# Side-chain requirements for a minibinder against a Carboxydothermus islandicus metal-binding protein

A surface that mixes aliphatic side chains, aromatic rings and charged groups poses a twofold chemical problem: a binder must cover the nonpolar parts while leaving the polar parts with either partners or water. The site studied here, on a metal-binding protein from Carboxydothermus islandicus, was such a surface, formed from an N-terminal helix and neighboring strands and loops. All structures and binding outcomes below were predicted by computer, and none was measured.

Target sequence: MVSVKNYLELCQIAKDLGAEDAKIISTEQVVTAPWVTLKCRYGCDSYNATHCCPPRTPSYKETREILNSYHYGVLIMTNSLPRTTPLVVKIEREIFLRGFYKAFGLGAGPCKLCTECNLERCRHPLEARPSMEACGIDVYATARAAGFNLEVLRDKEEQETCFGLILIE

Starting binder sequence: SLDEMFARVKAARGEAFLRAMDETLDALNREMARKSGDPEEVRAFAEASELIRRMVRSGEMPEAEAVALIDTLLREVQQ

A model of the two together, with the target as the first chain:
Amino acid sequence: MVSVKNYLELCQIAKDLGAEDAKIISTEQVVTAPWVTLKCRYGCDSYNATHCCPPRTPSYKETREILNSYHYGVLIMTNSLPRTTPLVVKIEREIFLRGFYKAFGLGAGPCKLCTECNLERCRHPLEARPSMEACGIDVYATARAAGFNLEVLRDKEEQETCFGLILIE
Amino acid sequence: SLDEMFARVKAARGEAFLRAMDETLDALNREMARKSGDPEEVRAFAEASELIRRMVRSGEMPEAEAVALIDTLLREVQQ
Repeated sequence: MVSVKNYLELCQIAKDLGAEDAKIISTEQVVTAPWVTLKCRYGCDSYNATHCCPPRTPSYKETREILNSYHYGVLIMTNSLPRTTPLVVKIEREIFLRGFYKAFGLGAGPCKLCTECNLERCRHPLEARPSMEACGIDVYATARAAGFNLEVLRDKEEQETCFGLILIE
Repeated sequence: SLDEMFARVKAARGEAFLRAMDETLDALNREMARKSGDPEEVRAFAEASELIRRMVRSGEMPEAEAVALIDTLLREVQQ
């Protein structure tokens, strides 16, 4: 079976689960940069606070190596920061169940699953996922590269536009 | 080559994109028909190609997303 229909079906699943939009992306279109985690390193209260925060997450270079071990992902758009990572986790699960054993999601914002993170052993390994930014991904450059029209999205400033990425294979 | 044709798709915009896309999809379908002995595989590949054309021309699919999907077709032909 040609993969195009399968990938478009995954995008439809993402939308059915609650994403405002979803697009197939090549991992070559994902933008990594060293500056992305800079503010986390020097000014963020979450730095080193959870498994999902720098420096515990992959660096931008390590993220590029991880991305190079895949070819495609689903980039989702949401209108809610707190909904984004839970939605990413749901979509990752559906992709995995369709036989994509490497499926792995990157969400938005810091992990808030626990009052205090157990840094020795995560209590929620199936739900805890780092954000794209925590992994050194430039979210807006990636969304632009994937074909989202960010000029139109900026005009809708009443709603927070967030993105998540689910690596497929 | 198919790789050179795909490179032109990635670099093109607008009307040039549409032309590069059509030429590349046509070449990919000719190669799939040549290498595959399964008529159902050839037909499914052609259907996927036509879906991409239709969605780009209707404005439902941005050029960047089409590039990602054409890349999947190229990989299938070359494997």

The 79-residue binder approached the site mainly through its helices 3 and 4. Each mutant carried one replacement and was compared with the current lead, initially the starting design. Residues belong to the binder unless identified as the target's.

## Helix 3 and the polar face of helix 4

The first mutant, V67→A, shortened a helix 4 valine that had no persistent contact with the target. Its predicted affinity was compromised. A67 made no contact either, but E65 lost its hydrogen bond to the backbone of target I24, and A68 lost its packing against target S26. The valine may have helped to position helix 4 from within the binder.

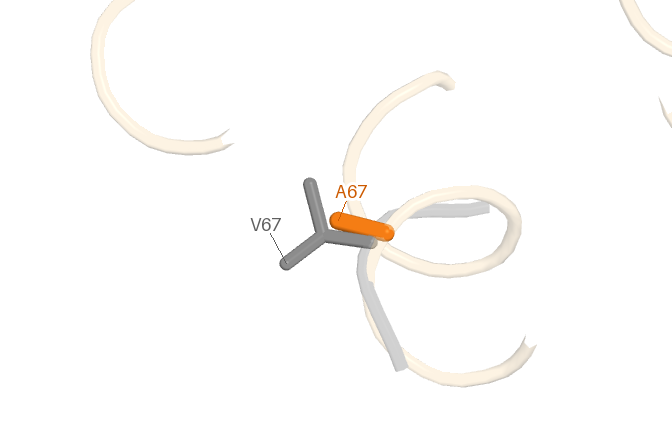
Close-up of V67→A, with no target residue near enough to draw; in all close-ups the old side chain is gray, the new one orange and target residues blue. These views use one predicted model apiece and draw its polar contacts as dashes; the discussion ignores those that don't recur across predictions.

F45→M replaced a helix 3 ring that rested on target V2. The mutant was predicted to be about as able to bind as the current lead, and was not retained. M45 made no lasting contact, and A68 again left target S26, suggesting that both contacts were dispensable.

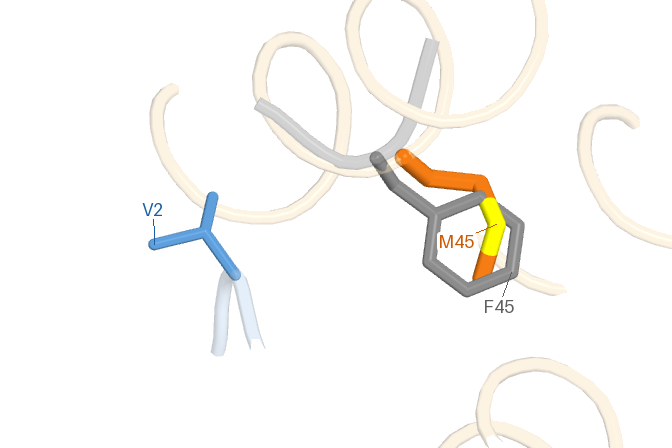
F45→M beside target V2.

D71→S altered a helix 4 aspartate that hydrogen-bonded to and packed against target Y72. Computed binding strength was far lower than for the current lead. No reliable pose emerged. Serine can form hydrogen bonds, but it is shorter and uncharged, and may have been unable to engage the tyrosine.

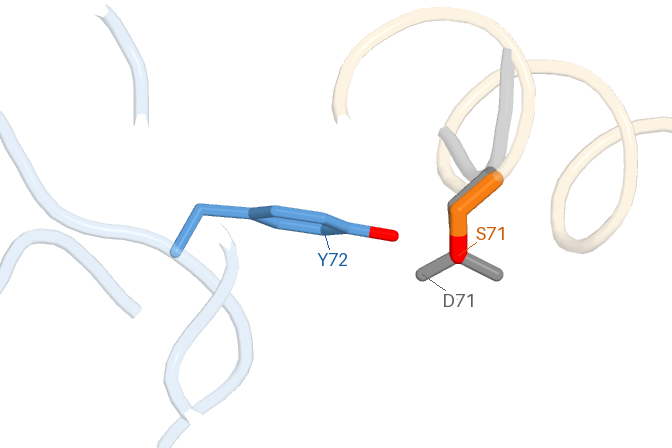
D71→S overlaid on the lead's pose, with target Y72.

In helix 3, A44→P was introduced where alanine only grazed target V2. Following this replacement, predicted binding was greatly reduced. The complex could not be modelled with confidence. Proline lacks the amide hydrogen needed within a helix, so a distorted helix 3 was a likelier cause than loss of the marginal contact.

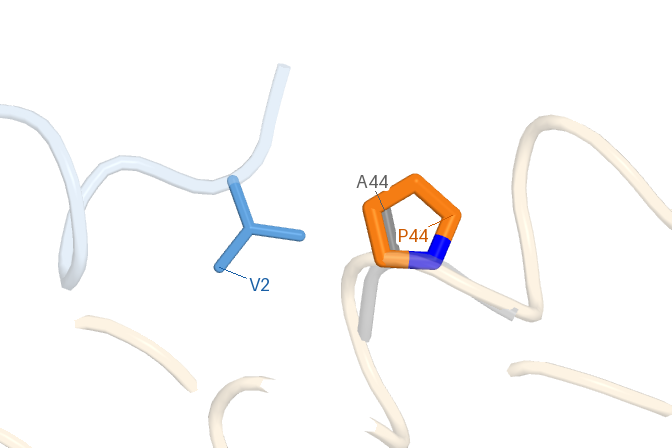
A44→P overlaid on the lead's pose, near target V2.

D71→A revisited the aspartate paired with target Y72. In the modelling, this mutant bound far less favorably than the current lead. It too lacked a dependable pose. Since alanine favors helices, the serine and alanine results together pointed to the missing carboxylate more than to a weakened helix.

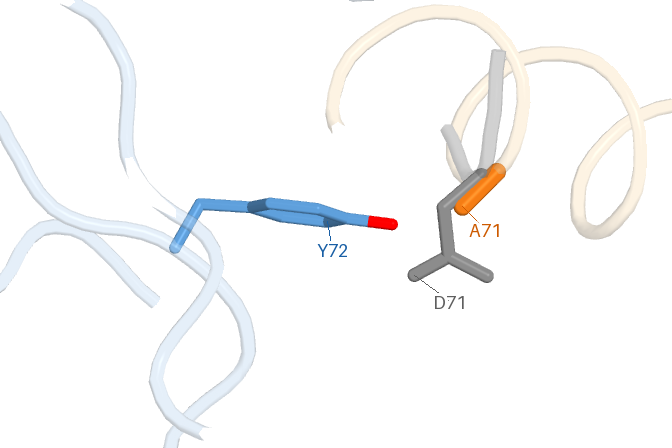
D71→A with target Y72.

E76→S shortened a glutamate near the end of helix 4 that packed on target V2 and hydrogen-bonded to target S3. Predicted affinity was severely compromised. The binder's placement became uncertain. Target S3 lies at the start of a helix, where exposed backbone amides and the helix dipole suit a carboxylate, and serine probably offered neither the reach nor the charge.

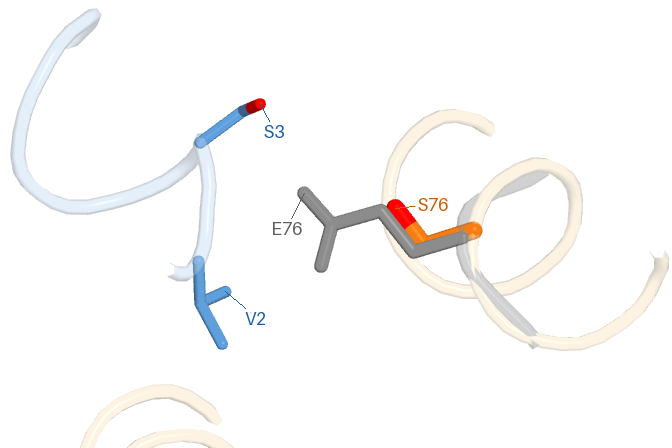
E76→S overlaid on the lead's pose, with target V2 and S3.

A44→E placed an acidic side chain where alanine had skimmed target V2. The mutant was expected to be better able to bind, and became the current lead. E44 only brushed target M1 and V2. Elsewhere, E65 gained a salt bridge with target K23 and lost its bond to the backbone of target I24, while A68 left target S26. A small shift favoring the salt bridge may have helped, but the contacts of E44 itself did not explain the gain.

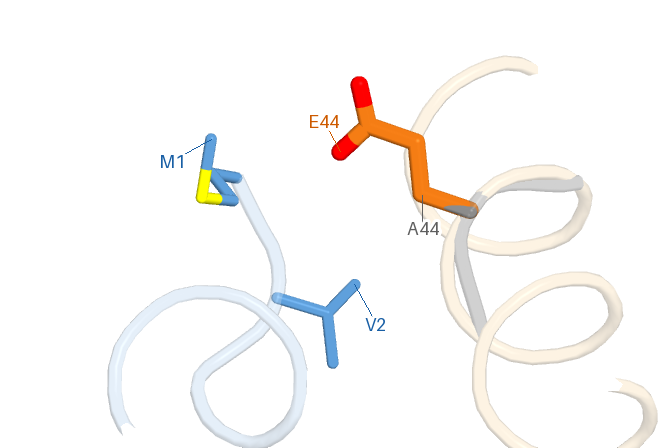
A44→E near target M1 and V2.

## Contacts around the target's N-terminal helix and K23

L69→F enlarged a helix 4 leucine that nestled against target V4, L8 and I24. Predicted binding strength fell far below that of the current lead. No credible pose was obtained. A rigid aromatic ring was probably too bulky for this aliphatic patch between helix and strand.

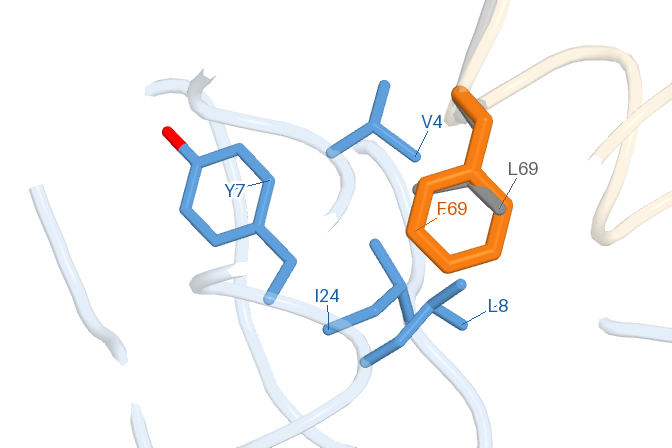
L69→F overlaid on the lead's pose, with target V4, Y7, L8 and I24.

I52→M exchanged a helix 3 isoleucine that packed on target V4. Following the replacement, computed binding was reduced. M52 still touched target V4, but the salt bridge from E65 to target K23 disappeared. The more flexible methionine may have held the binder less precisely in place.

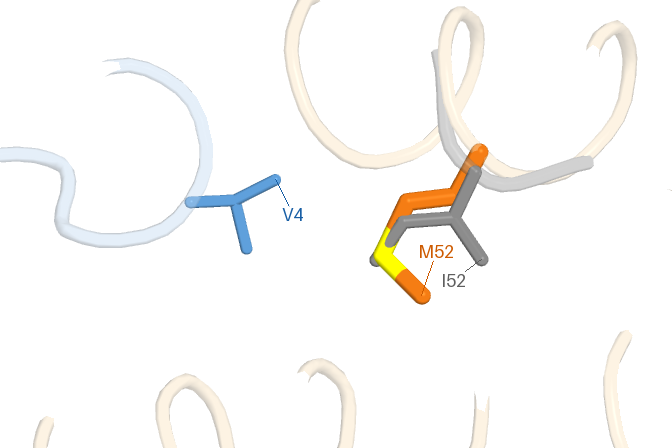
I52→M against target V4.

E76→K reversed the charge of the glutamate, which in the current lead hydrogen-bonded to both the side chain and backbone of target S3. The modelled mutant bound much less favorably. Its pose was unreliable. Lysine cannot accept those hydrogen bonds, and its positive charge would be expected to suit the start of a helix poorly.

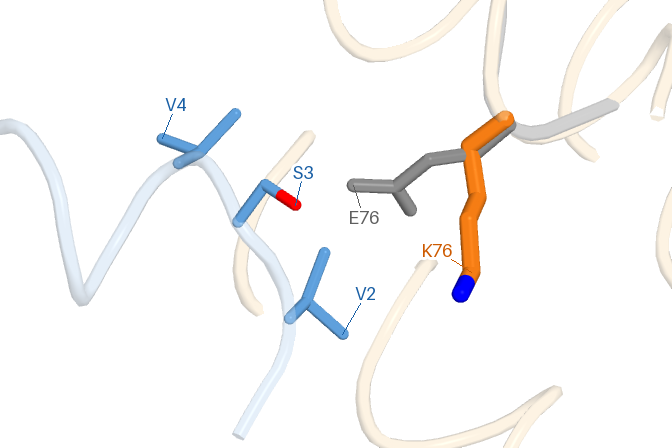
E76→K overlaid on the lead's pose, with target V2, S3 and V4.

L69→I substituted an isomer for the leucine contacting target V4, L8 and I24. Predicted affinity was heavily compromised. No well-defined complex resulted. Isoleucine matches leucine in size but branches closer to the backbone, so this result and the phenylalanine one suggested a need for leucine's shape as well as its hydrophobicity.

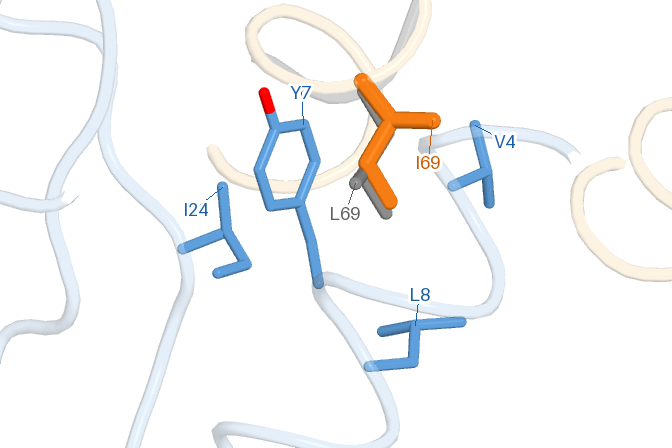
L69→I overlaid on the lead's pose, with target V4, Y7, L8 and I24.

E65→A truncated the helix 4 glutamate that lay against target K23 and formed a salt bridge with it. The mutant was predicted to be far less able to bind. It could not be placed confidently on the target. Alanine removed both the charge pairing and most of the surface available to the lysine, and either loss could have mattered.

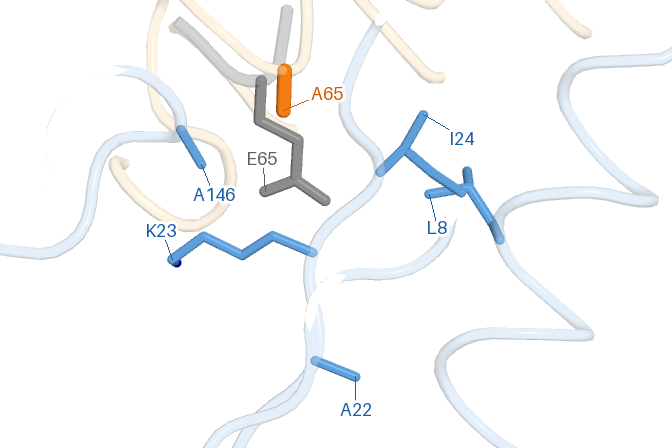
E65→A with target L8, A22, K23, I24 and A146.

E76→M gave the partner of target S3 a largely nonpolar side chain of similar length. Computed binding strength was much lower than for the current lead. Again, no trustworthy pose was found. Length alone was apparently insufficient, and the property missing from serine, lysine and methionine alike was the carboxylate.

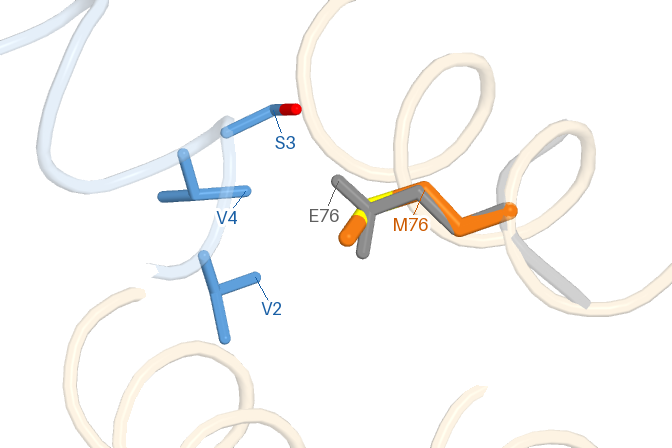
E76→M overlaid on the lead's pose, with target V2, S3 and V4.

## The target's strands and the interface periphery

A64→T modified a helix 4 alanine that packed on target A146 and made a backbone hydrogen bond with target Q29. Following this change, predicted binding was reduced. T64 kept the bond to target Q29, packed on target A145 and hydrogen-bonded to the backbone of target A145, A146 and G147. However, E65 lost its salt bridge with target K23, as it had with I52→M. The new bonds may have come at the cost of a more useful arrangement.

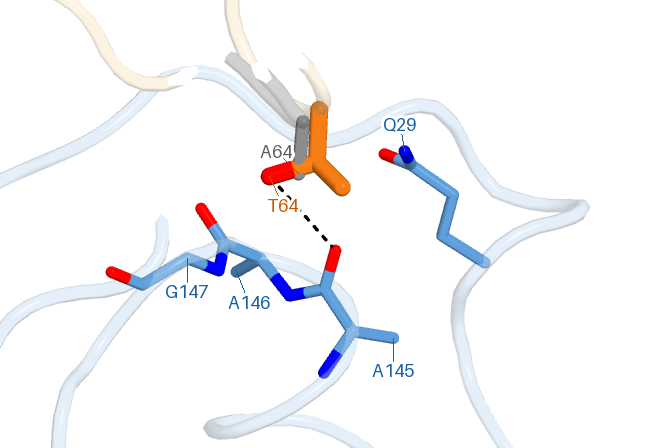
A64→T with target Q29, A145, A146 and G147.

A68→V enlarged a helix 4 alanine lying on target I24 and I25. In the computed complex, the mutant bound more favorably, and it was carried forward as the current lead. V68 kept both contacts and also reached target S26 and Y72. Its two extra methyl groups probably filled spare room over the strands, outweighing the loss of backbone hydrogen bonds between A64 and target Q29 and between T72 and target Y72.

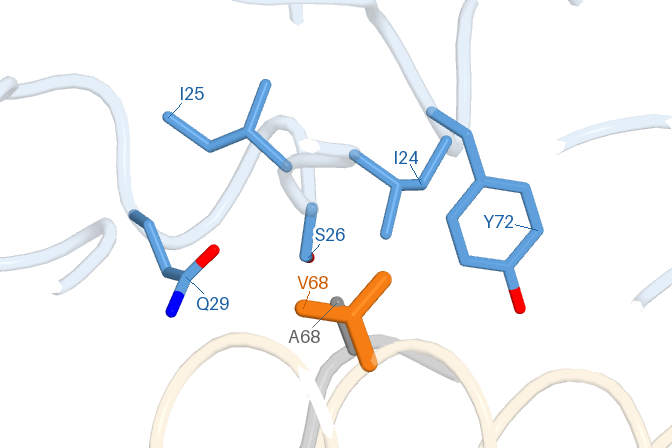
A68→V with target I24, I25, S26, Q29 and Y72.

R75→W replaced a helix 4 arginine that hydrogen-bonded to target H71 and packed on target H71 and Y72. Predicted affinity was compromised. W75 preserved the packing and reached target E169, and D71 gained a backbone hydrogen bond with target Y72. The bond to target H71 was lost, however, as was the contact of A64 with target A146. Aromatic bulk apparently did not compensate for arginine's polar group at this edge.

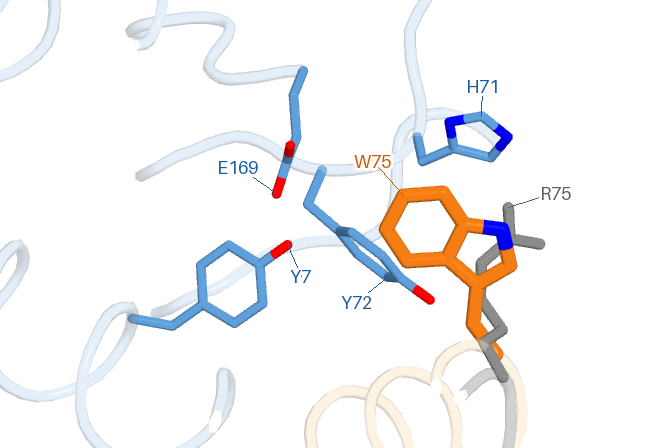
R75→W with target Y7, H71, Y72 and E169.

T72→V swapped a hydroxyl for a methyl group on the helix 4 threonine that lay against target Y7 and Y72. The mutant was predicted to be better able to bind, and became the current lead. V72 retained both tyrosine contacts and added target S3 and V4. Because the two side chains have nearly the same shape, the gain probably reflected a better match to largely nonpolar surroundings.

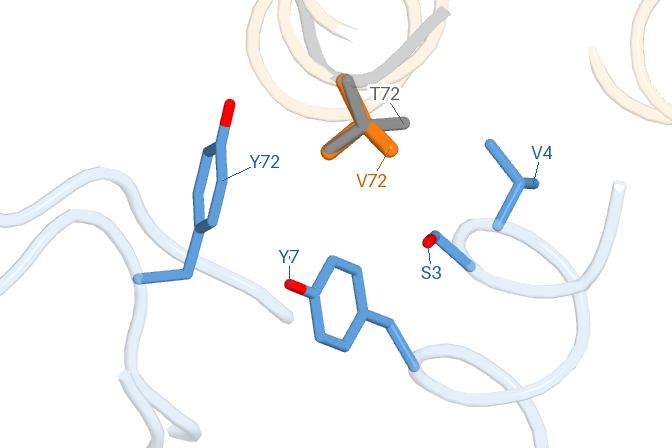
T72→V with target S3, V4, Y7 and Y72.

S49→A removed the hydroxyl from a helix 3 serine that had no sustained contact with the target. Computed binding strength was about level with the current lead, which was kept. A49 also made no lasting contact, consistent with a position outside the interface.

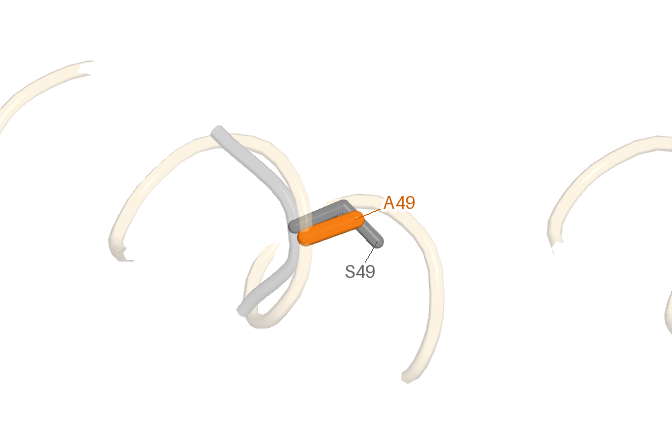
S49→A, with no target residue near enough to draw.

## The complete interface

The best design carried A44→E/A68→V/T72→V. It was predicted to bind far better than the starting design, with a confidently modelled interface.

Final binder sequence: SLDEMFARVKAARGEAFLRAMDETLDALNREMARKSGDPEEVREFAEASELIRRMVRSGEMPEAEAVVLIDVLLREVQQ

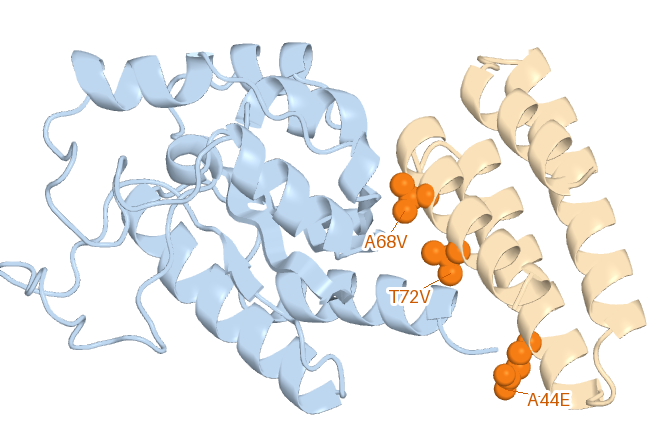
The final complex, with the target in pale blue, the binder in pale orange and side chains that differ from the start as orange spheres.

The predictions favored a closely fitted aliphatic center on helix 4. Leucine at position 69 suited target V4, L8 and I24, while valines at 68 and 72 covered the strand residues and tyrosines of the target. Helix 3 added packing on target V4, where isoleucine at 52 was preferred to methionine.

Around this center, the predictions favored charged partners: E65 for target K23, D71 for target Y72, R75 for target H71 and E76 for target S3. Glutamate was also favored at 44 despite little direct contact, whereas positions 45 and 49 tolerated the replacements tried.

The changes to avoid, by the same predictions, were above all removing the carboxylate at 65, 71 or 76, reshaping L69 and placing proline at 44. Trimming V67 was also disfavored, as were threonine at 64 and tryptophan at 75, even though both of the latter formed new contacts.